Substitutions in a nanobody directed against a Pseudomonas DUF1652 protein

The starting design was a nanobody modelled against a DUF1652 domain-containing protein from Pseudomonas, with its CDR3 lying along one of the target's strands.

Target: MTAPEEKSVEGLRHAFEPFRTEIVSNGTDIELQVYDPANIDPCIVVFPQSRIDSEEGFDQIVAEVRERLAESTARAKELSRAKDQ

Starting nanobody: DVQLVESGGGLVNPGGSLRLSCAASGRTFSSSNFGWFRQAPGKEREFVVAITARGFTLDAVSLEGRFTISRDNAKNTVYLQINSLRPEDTAVYYCASVTAGDVVFLDREEDFDYWGQGTLVTVSS

Modelled complex:
């Protein structure tokens, strides 16, 4: 099956390259994990699969995850400084 | 429409272990994501660990892997295993849940809809 759903999931993988991603669907929801080497913990987000059925929804998801990754990078820097002290 | 009840808190010695339980009501358990948060006296509530409906986990790095979340869908219960307890782990531990329906980041307490009343863990000297 090369339906739009498979294409949309592949689009998510490409949107976060070169970071490793894990994407799992239960038919209604998507669990997306993005592993940024700058962050110790992966970013884990859950959202309705329907959110990536449209180009607007897809772009919004990518933007929200990128914003969260930036927040996590800032937190990771604080934790690294705390451990060195 | 979802109720969460934590249990298993109490007084423990440093270096000890404790397992907290979070009993959830409602028909959405298997499609819910769960998190554990804690609040020490005079401090802000902080993220401890979370688990997705499919069983993927995220834990706070600062806790050095001493906290493990698990879920038992048959019993509608989420567990928090706490090992190598330290005095700074003294806090009220809260279970939280959210069902799928919006974008949810599992370490962000604002994204969780339902909260338990908390269970107190005290680590003595």

Residues are numbered sequentially along each chain, not by an antibody scheme. In CDR3, Val104 and Leu106 formed backbone hydrogen bonds with target Val46 and Ile44, while Phe105 lay between that strand and a helix. CDR2 gathered around target Glu31, and framework Val61 touched target Ile40. All structures and binding changes came from computation, not experiment.

1. N33V/T52S was predicted to improve binding over the starting design. In CDR2, Ser52 kept threonine's hydrogen bond to target Glu31 without packing against it. In CDR1, Asn33 had grazed target Val46, whereas Val33 made no steady contact. These small changes did not explain the gain, and both were carried forward in the running best.

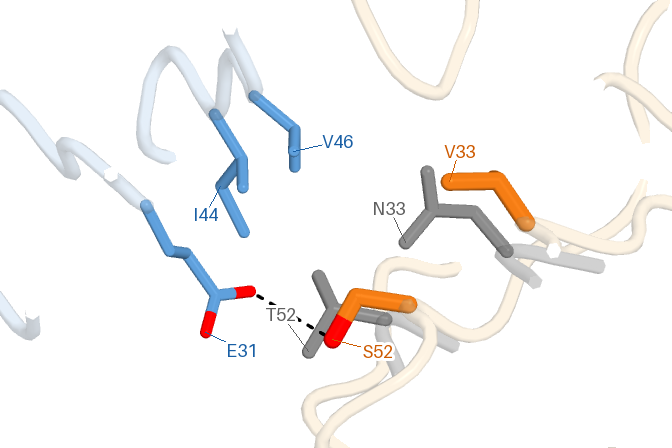
T52S and N33V near target Glu31, Ile44 and Val46, with old side chains gray, new ones orange and target residues blue. Throughout, dashed lines are the polar contacts of just the one model drawn; the description keeps to bonds found in a majority of the models.

2. With F56Y/F105G, predicted affinity decreased sharply. Binder Phe56 had rested on target Glu31, and Phe105 against target Cys43, Val45, Glu64, Val65 and Arg68. The variant could not be placed reliably. Losing the well-surrounded Phe105 ring was a plausible cause, although the substitutions were not separated.

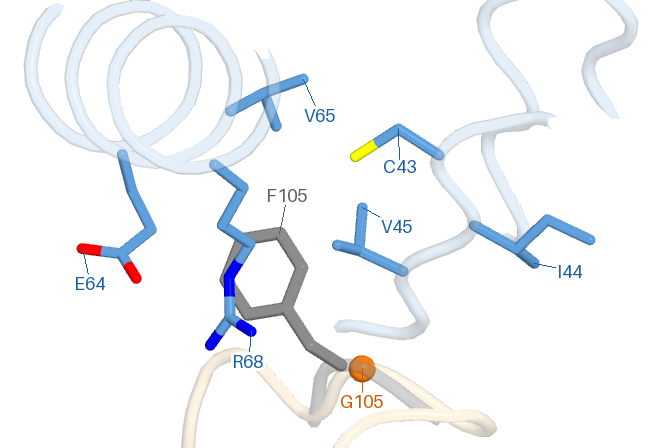
F105G among target Cys43, Val45, Glu64, Val65 and Arg68.

3. D102E/V103T, in CDR3, left predicted affinity about the same and was not kept. Glu102, like aspartate, only brushed target Val46, Phe47 and Pro48. Thr103, similar in shape to valine, preserved the contact with target Phe47 and added a hydrogen bond to target Arg51.

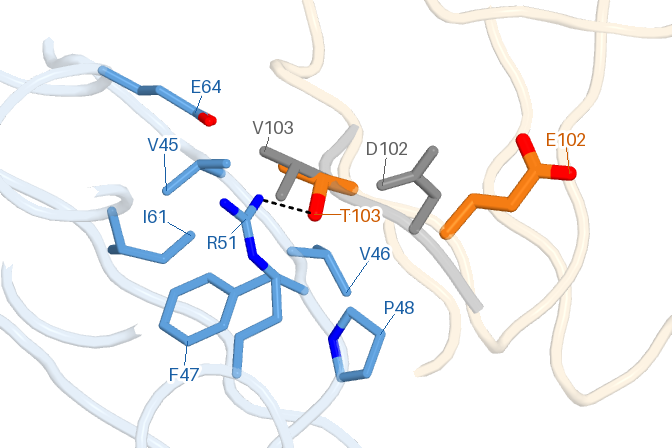
V103T and D102E beside target Phe47, Pro48 and Arg51.

4. D102G/V103S was expected to reduce affinity. Gly102 remained peripheral, while Ser103 hydrogen-bonded to target Arg51 but lost valine's packing against target Phe47. Comparison with step 3 suggested that this packing mattered more than the hydrogen bond, though glycine might also have loosened the loop.

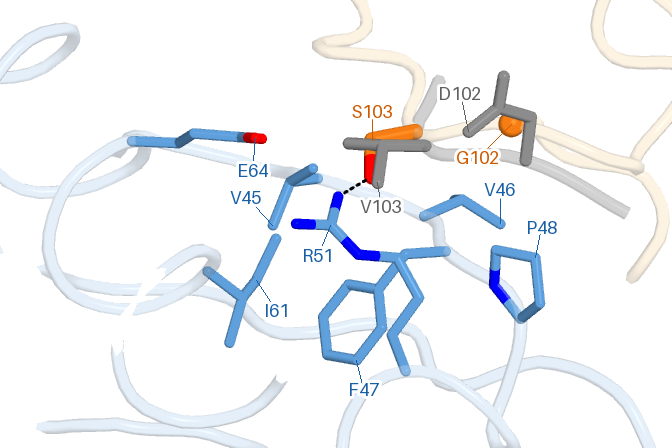
V103S and D102G beside target Phe47, Pro48 and Arg51.

5. L58F/D107F was far inferior by the score. CDR2 Leu58 had touched target Asp41, Pro42 and Ile44, but Phe58 retained only Ile44. In CDR3, the Asp107 salt bridge to target Arg68 gave way to Phe107 packing against target Asp41. The nanobody shifted: its Asp111 now paired with Arg68, its Arg108 approached the like-charged target Arg75, and its Val61 and Val103 lost packing. The bulkier rings apparently did not fit the original arrangement.

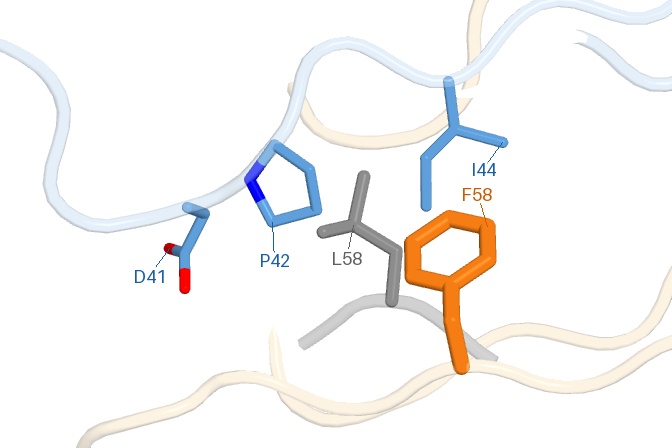
L58F beside target Asp41, Pro42 and Ile44.

6. S52Y/D102P was predicted to impair binding severely, and no dependable binding mode emerged. Tyrosine may have been too large where binder Ser52 had hydrogen-bonded to target Glu31. Binder Asp102 had made little contact, but proline there could have distorted CDR3.

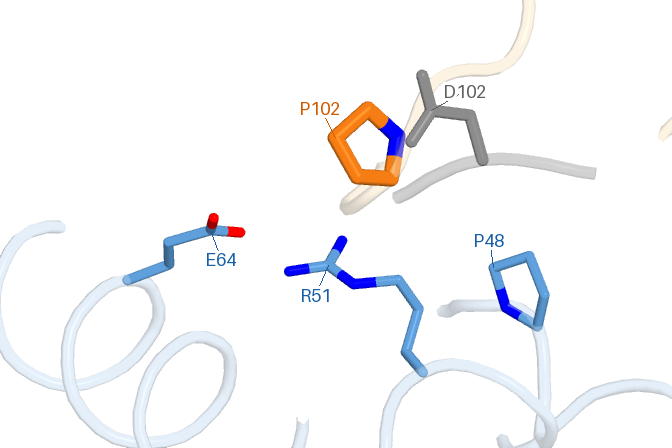
D102P near target Pro48, Arg51 and Glu64.

7. Predicted affinity increased with F56I, which joined the running best. Binder Ile56 lay against target Glu31 just as phenylalanine had. The aromatic ring therefore seemed unnecessary, although the contacts did not reveal why the smaller, branched side chain was preferred.

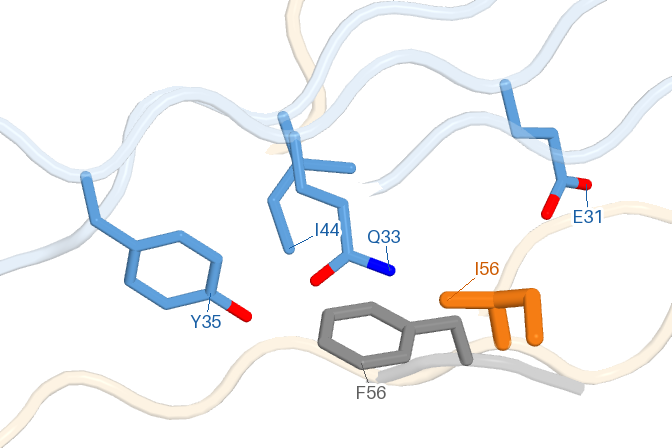
F56I near target Glu31, Gln33, Tyr35 and Ile44.

8. R54I/V104T was expected to reduce affinity greatly. CDR2 Arg54 had stretched across target Val24, Asn26 and Glu31, whereas Ile54 met Asn26 and Asp29. Binder Thr104 kept the backbone bond to target Val46. Elsewhere in the binder, Ile56 and Asp107 gained contacts while Val61 and Val103 lost packing, suggesting a less favorable seating overall.

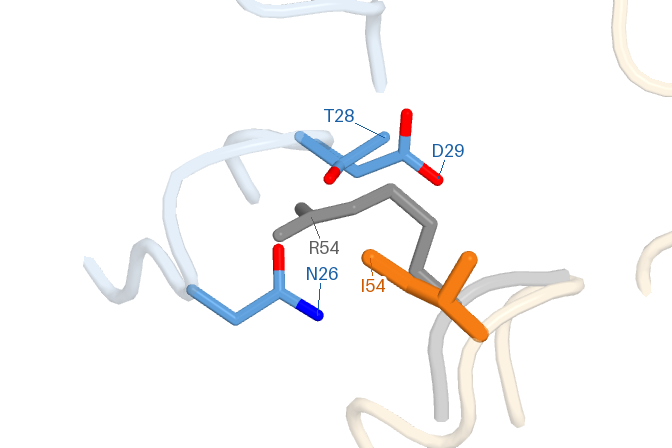
R54I near target Asn26, Thr28 and Asp29, with the old binder laid onto the new pose.

9. I56K/V104F was inferior to the running best by the score. Binder Lys56 exchanged packing on target Glu31 for a salt bridge with target Glu22. Binder Phe104 retained the backbone bond to target Val46 and also packed against it. The new contacts brought no net benefit, perhaps because an exposed salt bridge competes with water.

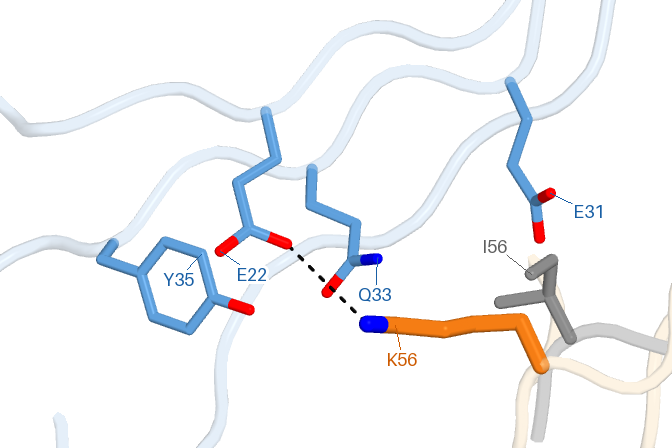
I56K near target Glu22, Glu31, Gln33 and Tyr35.

10. L58I/F105A produced a large decrease in predicted affinity, with no reliable placement on the target. Isoleucine altered the branching where binder Leu58 had met target Pro42 and Ile44, and alanine removed the ring between the target's strand and helix. Like step 2, this pointed to Phe105 without isolating it.

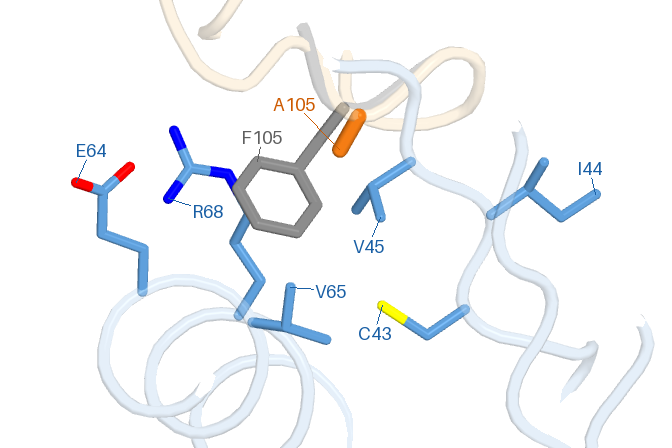
F105A among target Cys43, Val45, Glu64, Val65 and Arg68.

11. D102E/L106V was predicted to impair binding. Glu102 stayed at the margin, and Val106 kept both the backbone bond and the packing with target Ile44, but binder Val61 lost contact with target Asp41. Since D102E had been tolerated in step 3, the shorter side chain at 106 was the likelier cause.

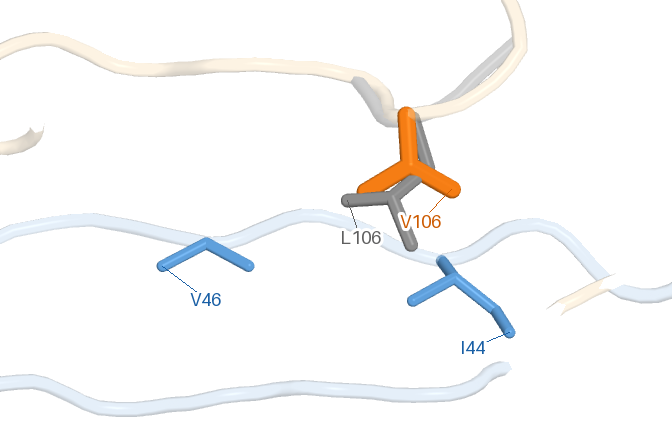
L106V beside target Ile44 and Val46.

12. For F105Y/R108L, predicted affinity fell steeply. Binder Tyr105 touched the same residues as phenylalanine. In CDR3, Leu108 removed a positive charge near target Arg68 but also gave up arginine's packing there, and binder Arg54 lost contact with target Val24. A poorly accommodated hydroxyl or the lost packing may have outweighed any relief of repulsion.

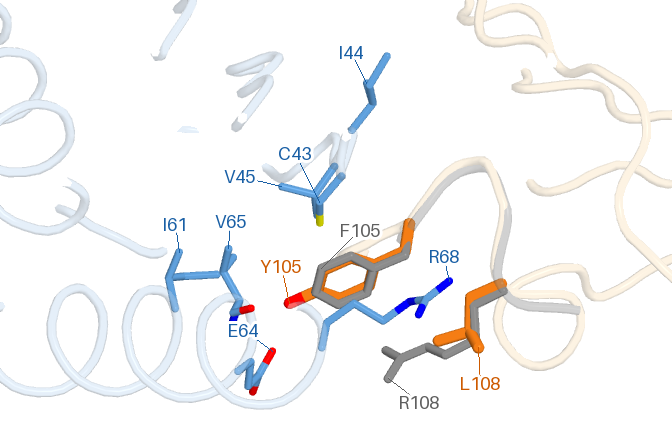
F105Y and R108L near target Val45, Glu64, Val65 and Arg68.

13. I56K/R108Y proved far inferior by the score. Binder Tyr108 still packed against target Arg68, but Lys56 merely skimmed target Glu22, Glu31, Gln33 and Ile44, without the salt bridge of step 9. Binder Arg54 again left target Val24. Lysine seemed a poor replacement for isoleucine's packing, though tyrosine could have contributed.

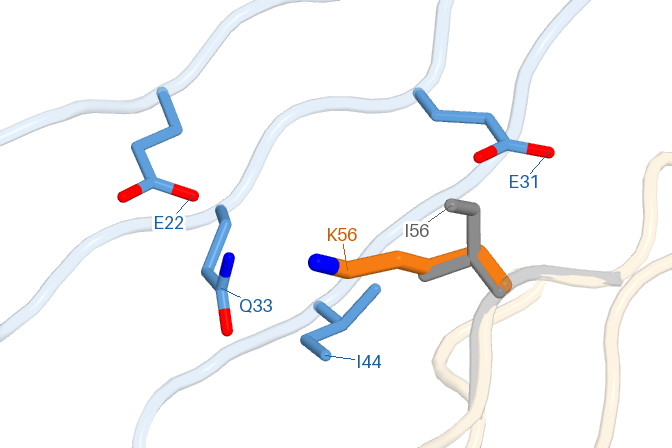
I56K near target Glu22, Glu31, Gln33 and Ile44.

14. R54S/T99P was expected to enhance affinity, and both substitutions entered the running best. In place of arginine's extended packing, binder Ser54 made backbone and side-chain hydrogen bonds to target Glu31, and binder Ile56 gained contact with target Val24. Position 99 made no steady contact before or after, but proline might have stiffened CDR3. Either change could have supplied the gain.

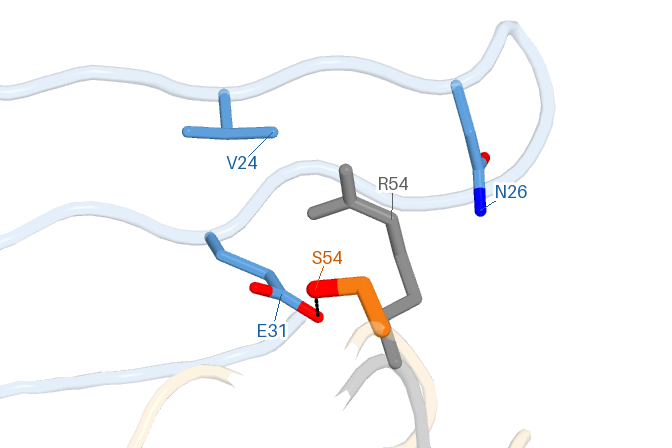
R54S beside target Val24, Asn26 and Glu31.

15. L106T was predicted to impair binding severely, and the complex could no longer be modelled with confidence. Binder Leu106 had held target Ile44 through both backbone and side chain. Together with step 11, this suggested that short, beta-branched residues suited this hydrophobic spot poorly, especially polar ones.

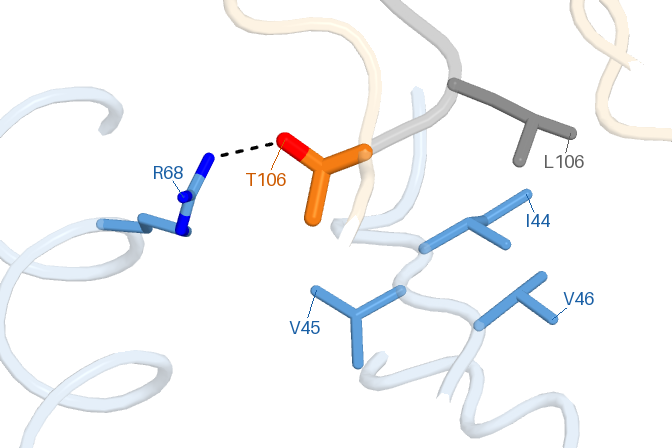
L106T near target Ile44, Val45, Val46 and Arg68.

16. V103T alone made no appreciable difference to predicted affinity and was not retained. Binder Thr103 stayed against target Phe47, trading valine's contact with target Ile61 for a hydrogen bond to target Arg51. Binder Val33 and Ile56 picked up contacts with target Val46 and Gln33, respectively. Gains and losses appeared to balance.

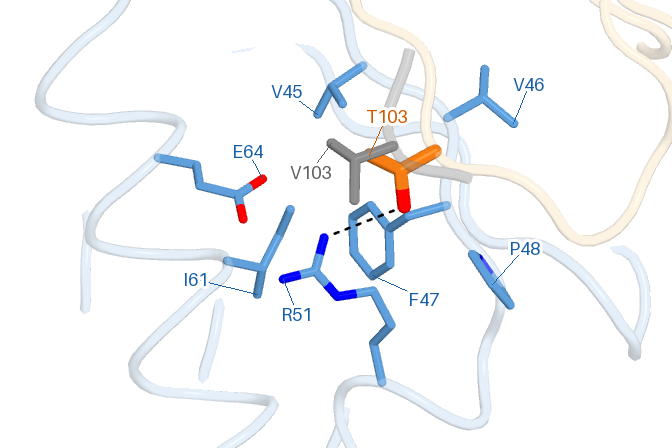
V103T among target Phe47, Arg51 and Ile61.

17. With L106P, predicted affinity decreased greatly. Binder Pro106 still packed against target Ile44, but the backbone hydrogen bond disappeared, consistent with proline's lack of an amide hydrogen. The disturbance apparently spread to CDR2. Ser52 and Ser54 lost hydrogen bonds to target Glu31, Ser54 turned to target Asn26, and Leu58 moved from target Pro42 to Glu31.

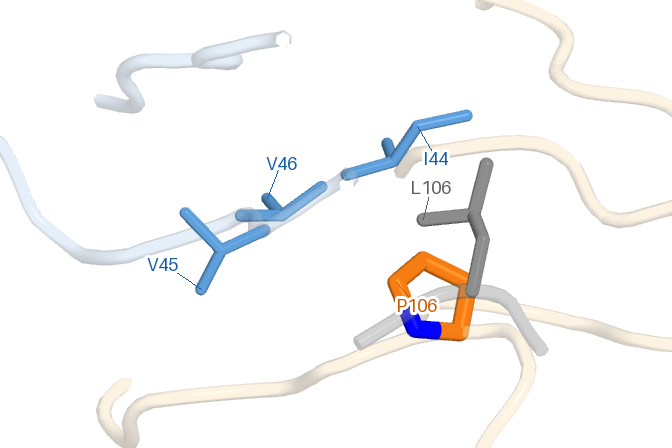
L106P beside target Ile44, Val45 and Val46.

The overall best design came from step 14 and carried N33V/T52S/R54S/F56I/T99P. Its interface was confidently modelled, and its predicted binding was far better than that of the starting design.

Final nanobody: DVQLVESGGGLVNPGGSLRLSCAASGRTFSSSVFGWFRQAPGKEREFVVAISASGITLDAVSLEGRFTISRDNAKNTVYLQINSLRPEDTAVYYCASVPAGDVVFLDREEDFDYWGQGTLVTVSS

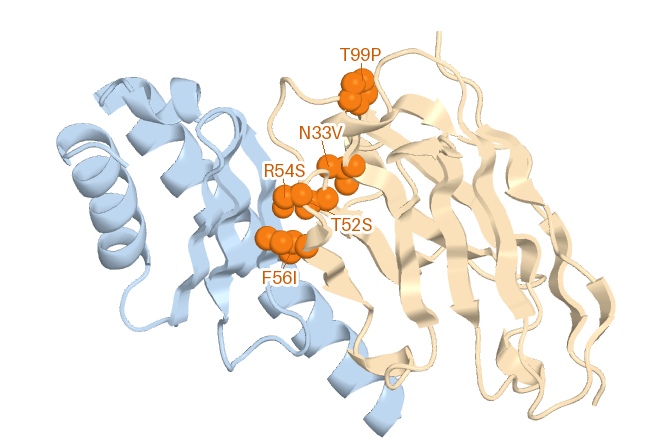
The final complex, with the target pale blue, the binder pale orange and side chains that differ from the start as orange spheres.

The predictions favored a binder whose CDR3 paired with target Val46 and Ile44 through the backbone of positions 104 and 106. Along that segment they preferred leucine at 106 against target Ile44, phenylalanine at 105 between strand and helix, and valine or threonine at 103 against target Phe47. In the final model, binder Asp102 and Asp107 flanked this core with salt bridges to target Arg51 and Arg68, and Arg108 stayed against Arg68 despite their like charges. In CDR2, the favored combination was small hydrogen-bonding serines at 52 and 54 facing target Glu31, isoleucine at 56, and leucine at 58 against target Pro42 and Ile44.

The clearest substitutions to avoid were proline and threonine at 106. Paired substitutions also argued, less directly, against removing or hydroxylating the ring at 105, placing lysine at 56, and introducing bulky aromatics at 52, 58 or 107. Extra polar contacts did not reliably raise predicted affinity when they came at the expense of existing packing.